The starting design is a 64-residue minibinder of three helices, and modelling finds no convincing way to seat it on its target, the CheW protein from Synergistales. All structures and binding effects here come from calculation, not experiment.

Target: MTSLNSKSNEAQRPSGDGSKSYKIIIFELGDQTFAVDVTLVREILKFQETRPVPHTPPSFLGVCTIRGEVIPVIDLGTFLKIRSEVPLKEKKLIILDLEGQLKVALAVDSVRRIYEITEDQLDFSLKETFLGEHLACIVKQEGENVLLPDFEKIIKAFKLENLELSQKAFDEAAL

Starting binder: NKFEELLEIAEMLFYFFGSFEEVRKKLKEIMKEIKENIDEDNPEEFQKIIKKIQKFFEKLKKQQ

The two are predicted to dock like this:
């Protein structure tokens, strides 16, 4: 099954099926509107309390247990440096299934609904956004430009930031 | 407790890097060693565990 993230890696290739459709979920961080391919989404839940992990960035809220699995919870707005007035307890969790059997929970401000879109609504040509290289494409929906991030790249960057901060704190503790 | 802090660091690594069998196996060994010392004040064992974690950080950075 081809996801929108996989399609972004082929952005310069013409579509062979102009009628192909995708389902996305639109969510918000502050005043910014984002999309995620439903095929990446395991479930959407209300915010749950987390167990913090020391020596990690403020965007790493810690871990929670969901259906017997321990899942890291990421404050996506904090990681992307987007200001939000939504209290943490009122946020939603989008549980993603990523490559390598990695599951993560993204804390977001709100979740709209599932939209069905077609390939002609995808714009891979725009490159200058605040997401930079983390943008997979733009979804043109009802006169609105909705940002579709490359979540594999975002989570890789998040993991590296956590590794660097934890190592720094660890090196200081080893004195 | 210093061993509790090491355990939390090891658990973070397990959550993000434990999908690879070799990494998972090594992390489980480190976590077991930490847990065996968690209620003790043992500075030699603490330093031994620190060195194992330092090597592990370097391994993970090379794999990136």
């Amino acid at each position: 099954m081809t996801s929108l993230n996989s399609k972004s890696n082929e952005a310069q290739r013409p579509s062979g099926d102009g009628s192909k459709s995708y389902k996305i979920i639109i969510f918000e961080l502050g005043d910014q509107t984002f999309a995620v391919d439903v095929t990446l989404v395991r479930e959407i839940l209300k915010f749950q309390e987390t167990r913090p992990v020391p020596h990690t960035p403020p965007s790493f809220l810690g871990v929670c247990t969901i259906r017997g699995e321990v899942i890291p919870v990421i404050d996506l707005g904090t990681f992307l440096k987007i200001r939000s007035e939504v209290p943490l307890k009122e946020k939603k969790l989008i549980i993603l299934d990523l490559e390598g059997q990695l599951k993560v929970a993204l804390a977001v401000d709100s979740v709209r609904r599932i939209y069905e879109i077609t390939e002609d609504q995808l714009d891979f040509s725009l490159k200058e956004t605040f997401l930079g290289e983390h943008l997979a494409c733009i979804v043109k929906q009802e006169g609105e430009n909705v940002l579709l991030p490359d979540f594999e790249k975002i989570i890789k960057a998040f993991k590296l930031e956590n590794l660097e901060l934890s190592q720094k704190a660890f090196d200081e503790a080893a004195l | 407790n210093k061993f509790e802090e090491l355990l939390e660091i090891a658990e973070m690594l397990f959550y993000f890097f434990g999908s690879f069998e070799e990494v998972r196996k090594k992390l489980k060994e480190i976590m077991k060693e930490i847990k065996e010392n968690i209620d003790e004040d043992n500075p030699e064992e603490f330093q031994k565990i620190i060195k194992k974690i330092q090597k592990f950080f370097e391994k993970l950075k090379k794999q990136q």

Each mutant alters the binder and is compared with the reference, the best design up to that point.

## Mutant 1

Should K2R, I9L and M12L be adopted, the target is predicted to be held more tightly. Helix 1 now has a defined seat: Leu9 lies against the target's His55, Ser166 and Phe170, Leu12 meets its Phe60, and Arg2 just grazes its Ala173. The leucines plausibly help by covering nonpolar surface, though no mutation is tested alone. This mutant becomes the reference.

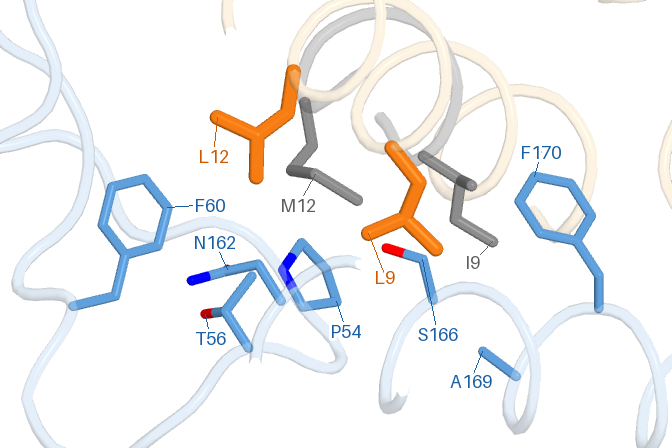
I9L and M12L near the target's Phe60, Ser166 and Phe170, with old side chains gray, new ones orange and target residues blue. Dashes in these pictures mark polar contacts in a single prediction; the text counts only contacts that most of the models share.

## Mutant 2

For the L6F, S19Q and K61R mutant, predicted binding improves. Leu6 reaches only the target's Phe170, whereas the broader ring of Phe6 also covers His55, Ala169 and Ala173, a likely source of gain. Loop residue 19 gives up a faint touch on the target's Gly100. On helix 3, Arg61 trades the lysine's hydrogen bond to the target's Gln167 for packing against Leu163 and Glu164. All three mutations are kept.

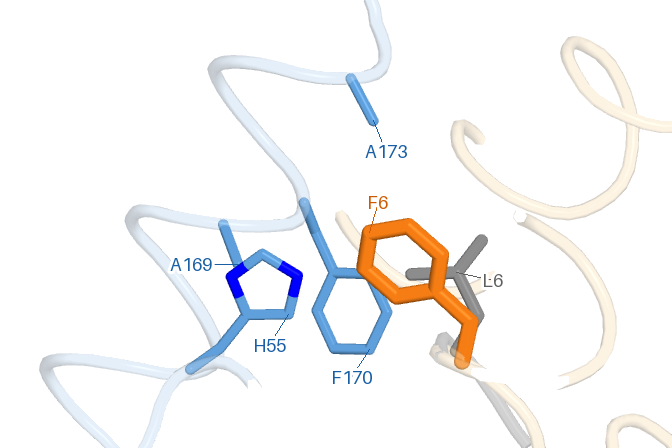
L6F beside the target's His55, Ala169, Phe170 and Ala173.

## Mutant 3

With L9V, L12V and I53V, computed affinity is sharply down. Val9 keeps only the target's Ser166, losing His55 and Phe170. Val12 retains the target's Phe60 and adds its Val53, while the binder's own Val53 stays on Phe170. The binder's Leu13 also leaves the target's Leu163. Shortening three side chains together may loosen this particular fit, and the reference stands.

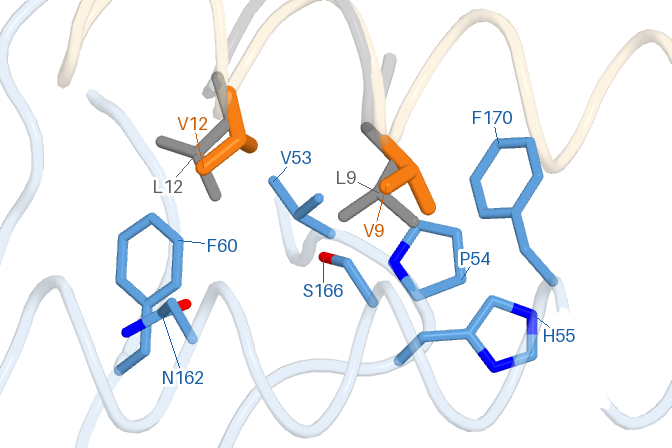
L9V and L12V among the target's Val53, His55, Phe60, Ser166 and Phe170.

## Mutant 4

The mutant with R2L, F57Y and L60Q is expected to associate far less readily than the reference. No reliable pose remains. In the reference, residue 2 is marginal, but Phe57 and Leu60 of helix 3 cover the target's Leu163, with Phe57 also on Phe170. A hydroxyl and an amide would be costly to bury there without hydrogen-bond partners, which may explain the loss. The mutant is dropped.

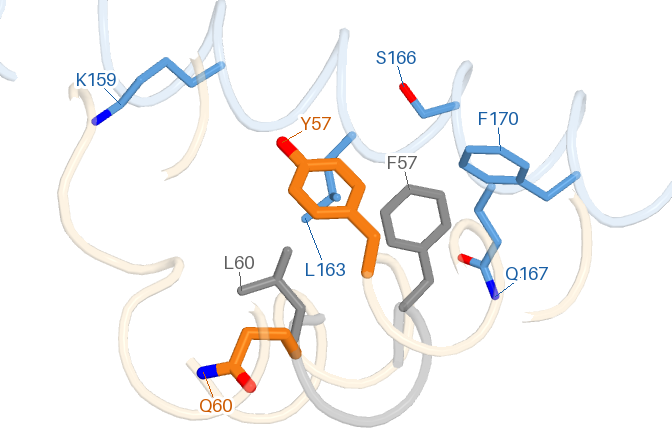
F57Y and L60Q, overlaid on the reference pose, near the target's Leu163 and Phe170.

## Mutant 5

Should L9V, Q47E and I50K be adopted, the modelled hold on the target becomes much weaker. Val9 keeps just the target's Phe170. Gln47 in the reference hydrogen-bonds to the backbone of the target's Ala173; Glu47 makes no lasting contact, perhaps because a carboxylate cannot donate such a bond. Lys50 keeps the isoleucine's contacts with the target's Phe170 and Ala174 but loses Ala173. None is retained.

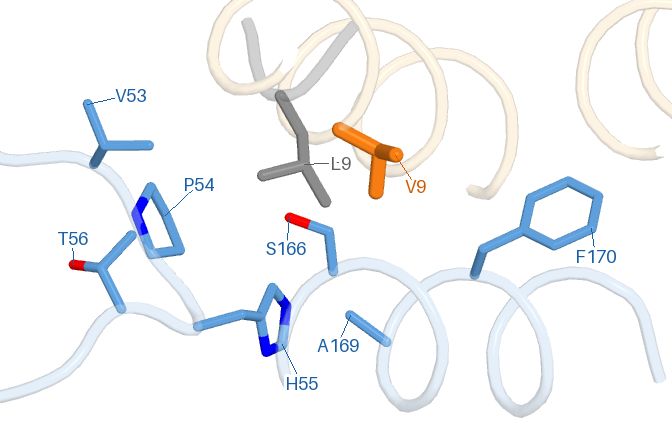
L9V near the target's His55, Ser166 and Phe170.

## Mutant 6

For E5D, F16Y and Q47Y, predicted binding deteriorates severely, and the binder's placement becomes uncertain. In the reference, Glu5 hydrogen-bonds to the target's His55, and Phe16 sits among its Pro72, Phe158, Lys159 and Asn162. Aspartate may be too short, and tyrosine's hydroxyl may not suit that largely nonpolar pocket. The Gln47 side chain, which bonds to the target's Ala173, goes too, so the cause is unresolved. The reference is unchanged.

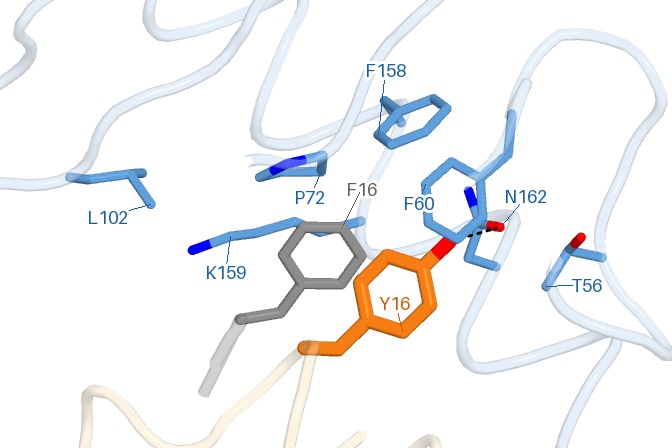
F16Y beside the target's Pro72, Phe158, Lys159 and Asn162.

## Mutant 7

Q54E with L60F sends computed affinity steeply down, leaving no dependable pose. Gln54 in the reference rests on the target's Phe170 and hydrogen-bonds to its Asp171, so glutamate would bring two negative charges together. Phe60 may also be too bulky where leucine meets the target's Leu163. Both mutations are discarded.

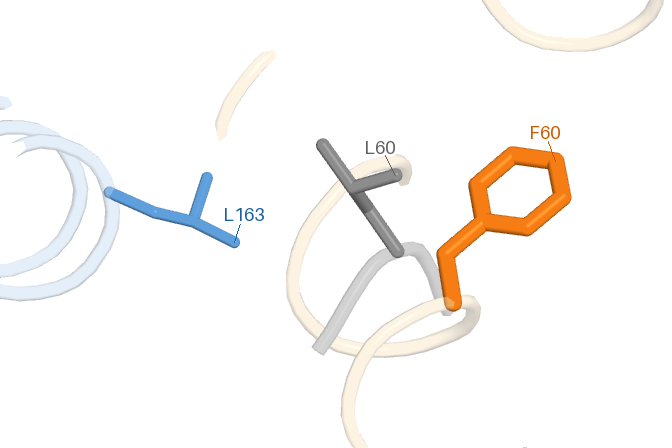
L60F, overlaid on the reference pose, beside the target's Leu163.

## Mutant 8

The E5V, L9V and F16L mutant is predicted to associate more readily than the reference. Residue 5 moves from the target's Pro54 and His55 to its Ala169 and Ala173, small nonpolar partners that suit valine. The binder's Glu8 takes over hydrogen bonding to His55, losing its salt bridge to the target's Arg51. Leu16 keeps the target's Pro72 and Asn162, and exchanges Phe158 and Lys159 for Phe60. Val9 touches only the target's Ser166.

Helix 1 appears to settle differently. L9V also occurs in two much poorer mutants, so its effect probably depends on the accompanying changes. This is the new reference.

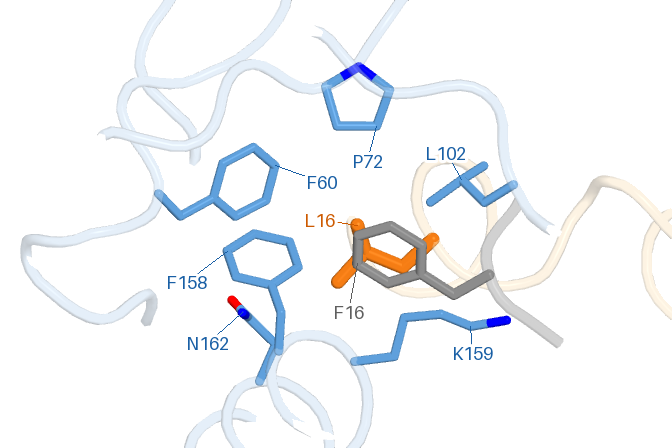
F16L among the target's Phe60, Pro72, Phe158 and Asn162.

## Mutant 9

Should F6L, L16Y and Q19E be adopted, the target is expected to be held far more weakly. A clear pose is lost. The ring of Phe6, which covers the target's Phe170, Ala173 and Ala174, is removed, and a charge replaces Gln19, now resting on the target's Leu102. Tyrosine again enters the pocket by the target's Pro72, strengthening the suspicion that its hydroxyl fits poorly. The reference stays.

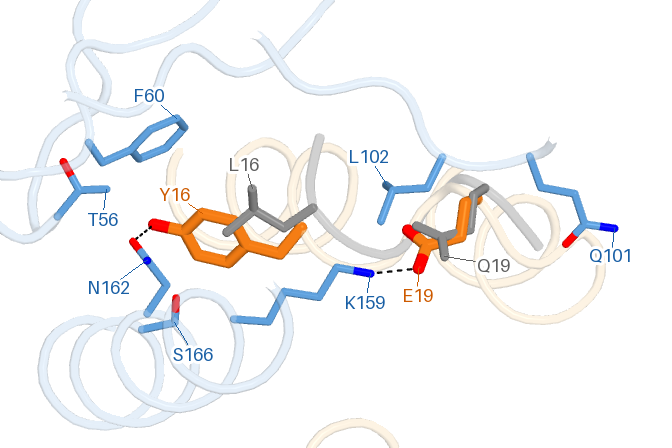
L16Y and Q19E near the target's Phe60, Leu102 and Asn162.

## Mutant 10

For the L12V and I50K mutant, modelled binding improves. Val12 keeps the target's Val53 and Thr56 but releases Phe60 and Ser166, while the binder's Val9 gains the target's Ala169. Lys50 gives up the isoleucine's contact with the target's Phe170 and hydrogen-bonds to the backbone of Ala174, at a helix end where exposed carbonyls welcome a positive donor. Each mutation appears earlier in a much weaker mutant, so context seems to matter. Both are carried forward.

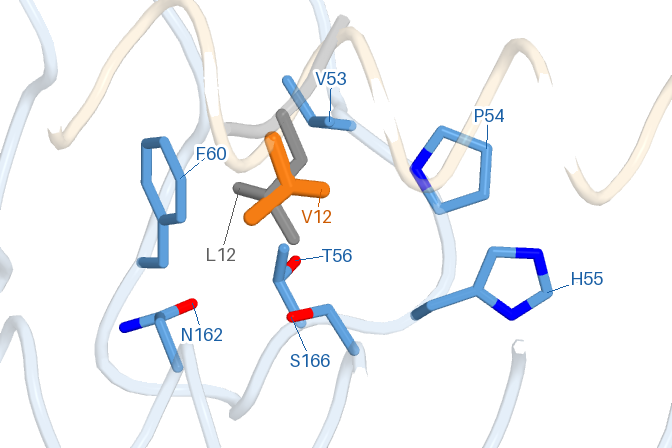
L12V beside the target's Val53, Thr56, Phe60 and Ser166.

## Mutant 11

With D39H, K51S and I53V, predicted affinity is essentially flat. Binder residues 39 and 51 have no lasting target contact before or after, and valine at 53 reaches the target's Phe170 as isoleucine does, so the extra carbon seems dispensable. The reference is kept.

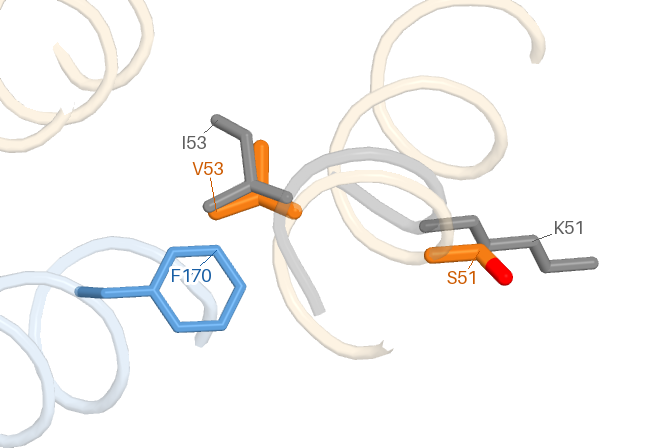
I53V and K51S, shown with the target's Phe170.

## Mutant 12

The K35R, D41E and E44K mutant is computed to associate about as readily as the reference. These positions, in helix 2, a loop and helix 3, stay clear of the target, which probably explains why even a charge reversal matters little. The binder's Arg2 gains a hydrogen bond to the backbone of the target's Leu175 without evident benefit. Nothing is adopted.

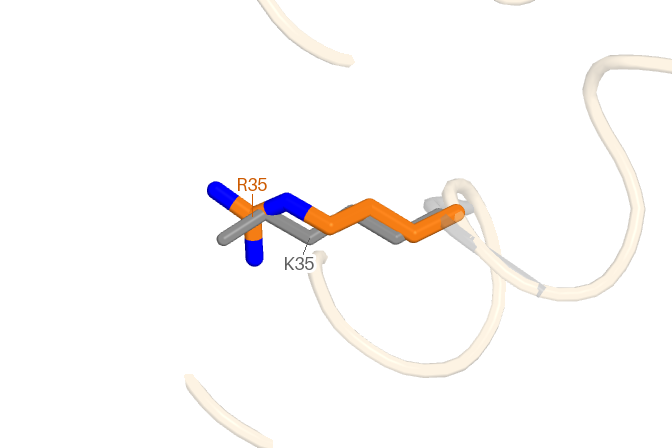
K35R, with no target residue near enough to be drawn.

## Mutant 13

Should L16E, F46A and R61P be adopted, the predicted grip weakens drastically. The binder has no settled position. Glu16 would bury a charge where leucine meets the target's Phe60, Pro72 and Phe158. Pro61 removes arginine's hydrogen bond to the target's Gln167 and may distort helix 3. Phe46 only brushes the target, though it could support the binder's fold. All three are set aside.

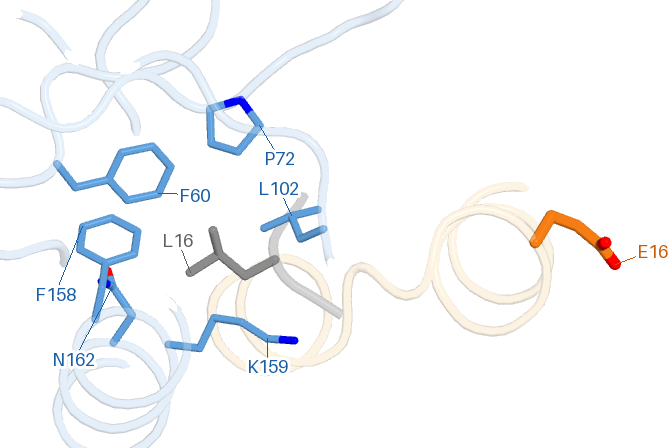
L16E, overlaid on the reference pose, among the target's Phe60, Pro72 and Phe158.

## Mutant 14

For L27A, I34L and L60I, modelled binding persists almost unchanged. Residues 27 and 34 of helix 2 remain off the interface, and Ile60 meets the target's Leu163 just as leucine does. Beside the glutamine and phenylalanine mutants, this suggests that position 60 suits a medium aliphatic side chain. The reference remains.

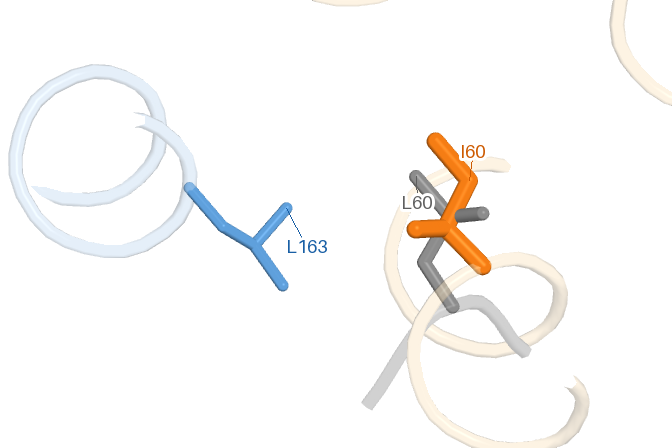
L60I beside the target's Leu163.

## Mutant 15

Y15V, L60I and R61K leave computed affinity about level. Tyr15 of helix 1 hydrogen-bonds to the target's Arg51 and covers its Val53, Val63 and Val70; valine touches only Val63 and Pro72. A new salt bridge from the binder's Glu11 to Arg51 may compensate. Ile60 and Lys61 preserve the contacts with the target's Leu163 and Gln167. The mutant is not taken up.

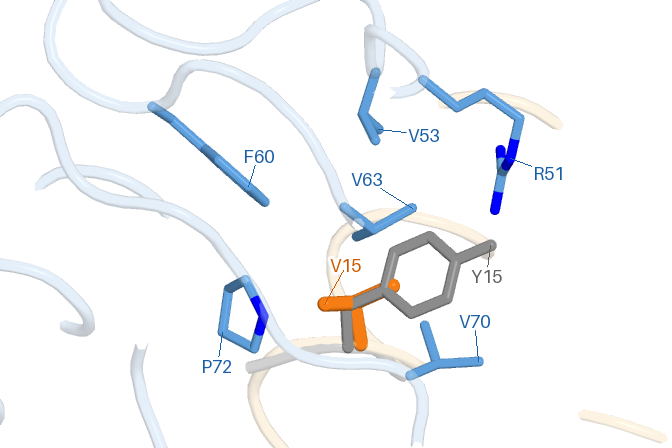
Y15V among the target's Arg51, Val53, Val63, Val70 and Pro72.

## Mutant 16

The F6M, L13G and R61K mutant is predicted to associate much less readily than the reference. Met6 keeps the target's Phe170 but loses the ring's contacts with Ala173 and Ala174, and the binder's Lys50 loses its bond to Ala174. Gly13 removes light contacts with the target's Leu163 and Ser166 and may destabilize helix 1. Lys61 still bonds to the target's Gln167 and is tolerated in mutant 15, making the other two likelier causes. The reference stands.

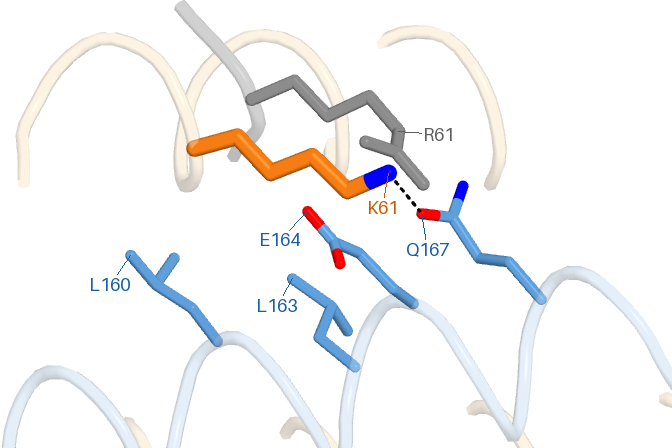
R61K near the target's Leu163 and Gln167.

## Mutant 17

Should V12I, L16F and F17V be adopted, the target is expected to be held far more loosely. No trustworthy pose emerges. Residue 12 grows beside the target's Val53 and Thr56, residue 16 grows beside its Phe60 and Pro72, and Phe17 no longer offers a ring to its Lys159 and Leu163. Earlier references accommodate Phe16, so the loss of Phe17 or combined crowding is more plausible than phenylalanine alone. The mutant is dropped.

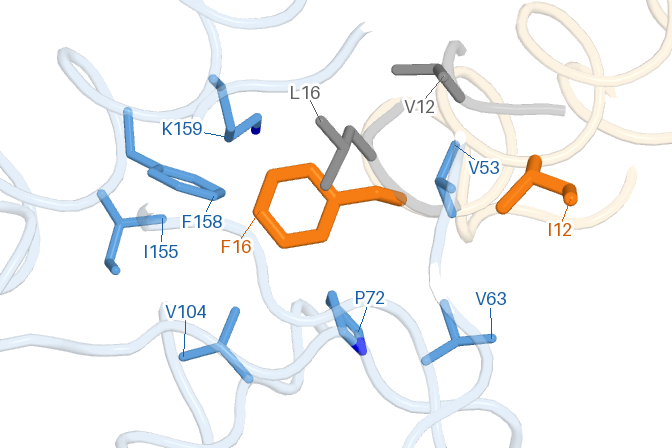
L16F and V12I near the target's Val53, Pro72 and Phe158.

## Mutant 18

For F14Y and Q63L, predicted binding stays much the same. Neither position, on helices 1 and 3 respectively, engages the target before or after. An added hydroxyl seems harmless away from the interface. The reference is retained.

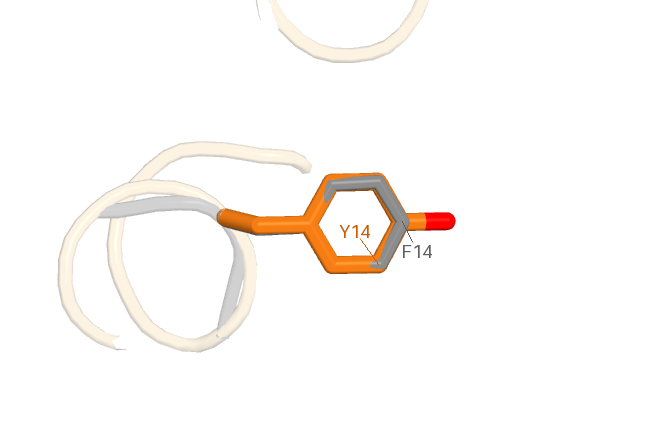
F14Y, with no target residue within drawing range.

## Mutant 19

With F6Y and L13T, computed affinity falls steeply, and the pose becomes unreliable. Tyr6 adds a hydroxyl to the ring that covers the target's Phe170, Ala173 and Ala174. Thr13 replaces a leucine that skims the target's Leu163 and Ser166 with a polar residue less suited to helices. As in mutant 16, positions 6 and 13 change together, so their effects cannot be separated. Neither mutation is kept.

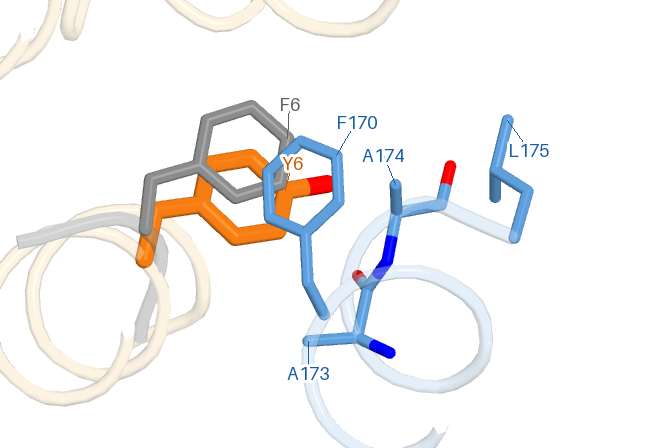
F6Y beside the target's Phe170, Ala173, Ala174 and Leu175.

## The resulting design

The best design is mutant 10, which carries K2R, E5V, L6F, I9V, M12V, F16L, S19Q, I50K and K61R. It has a well-defined modelled interface and is predicted to bind far better than the start.

Final binder: NRFEVFLEVAEVLFYLFGQFEEVRKKLKEIMKEIKENIDEDNPEEFQKIKKKIQKFFEKLRKQQ

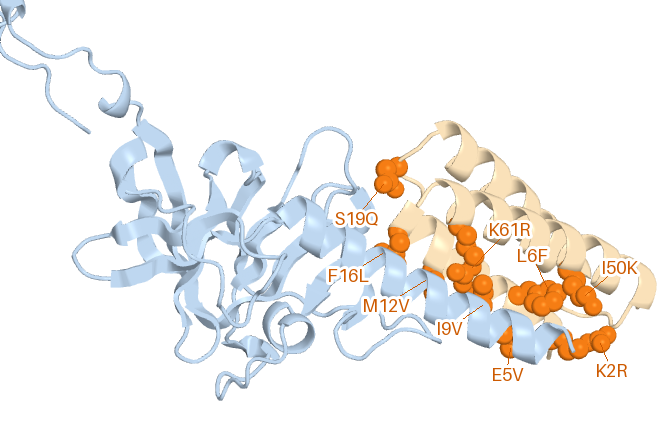
The final complex, with the target pale blue, the binder pale orange and side chains that differ from the start as orange spheres.

The predictions favor a mostly nonpolar face on helices 1 and 3, laid along the target's helical stretch from Phe158 to Ala174. On helix 1, they favor phenylalanine at 6 over the target's Phe170 and nearby alanines, compact valines at 5, 9 and 12 in combination, leucine at 16 by the target's Phe60 and Pro72, and phenylalanine at 17 on its Leu163. On helix 3, Phe57 spans the target's Leu163 and Phe170, with isoleucine or valine at 53 and leucine or isoleucine at 60.

Polar groups fit at the margins: the binder's Glu8, Lys50 and Arg61 (or lysine) bond to the target's His55, Ala174 backbone and Gln167, respectively. Position 15 accepts tyrosine or valine, and the tested positions off the interface are mostly forgiving.

The predictions disfavor mutants with hydroxyls on the rings at binder positions 6, 16 or 57, acids at 16 or 54, glutamine or phenylalanine at 60, glycine or threonine at 13, or proline at 61. Each of these is tested only alongside other mutations, so they are cautions rather than isolated effects.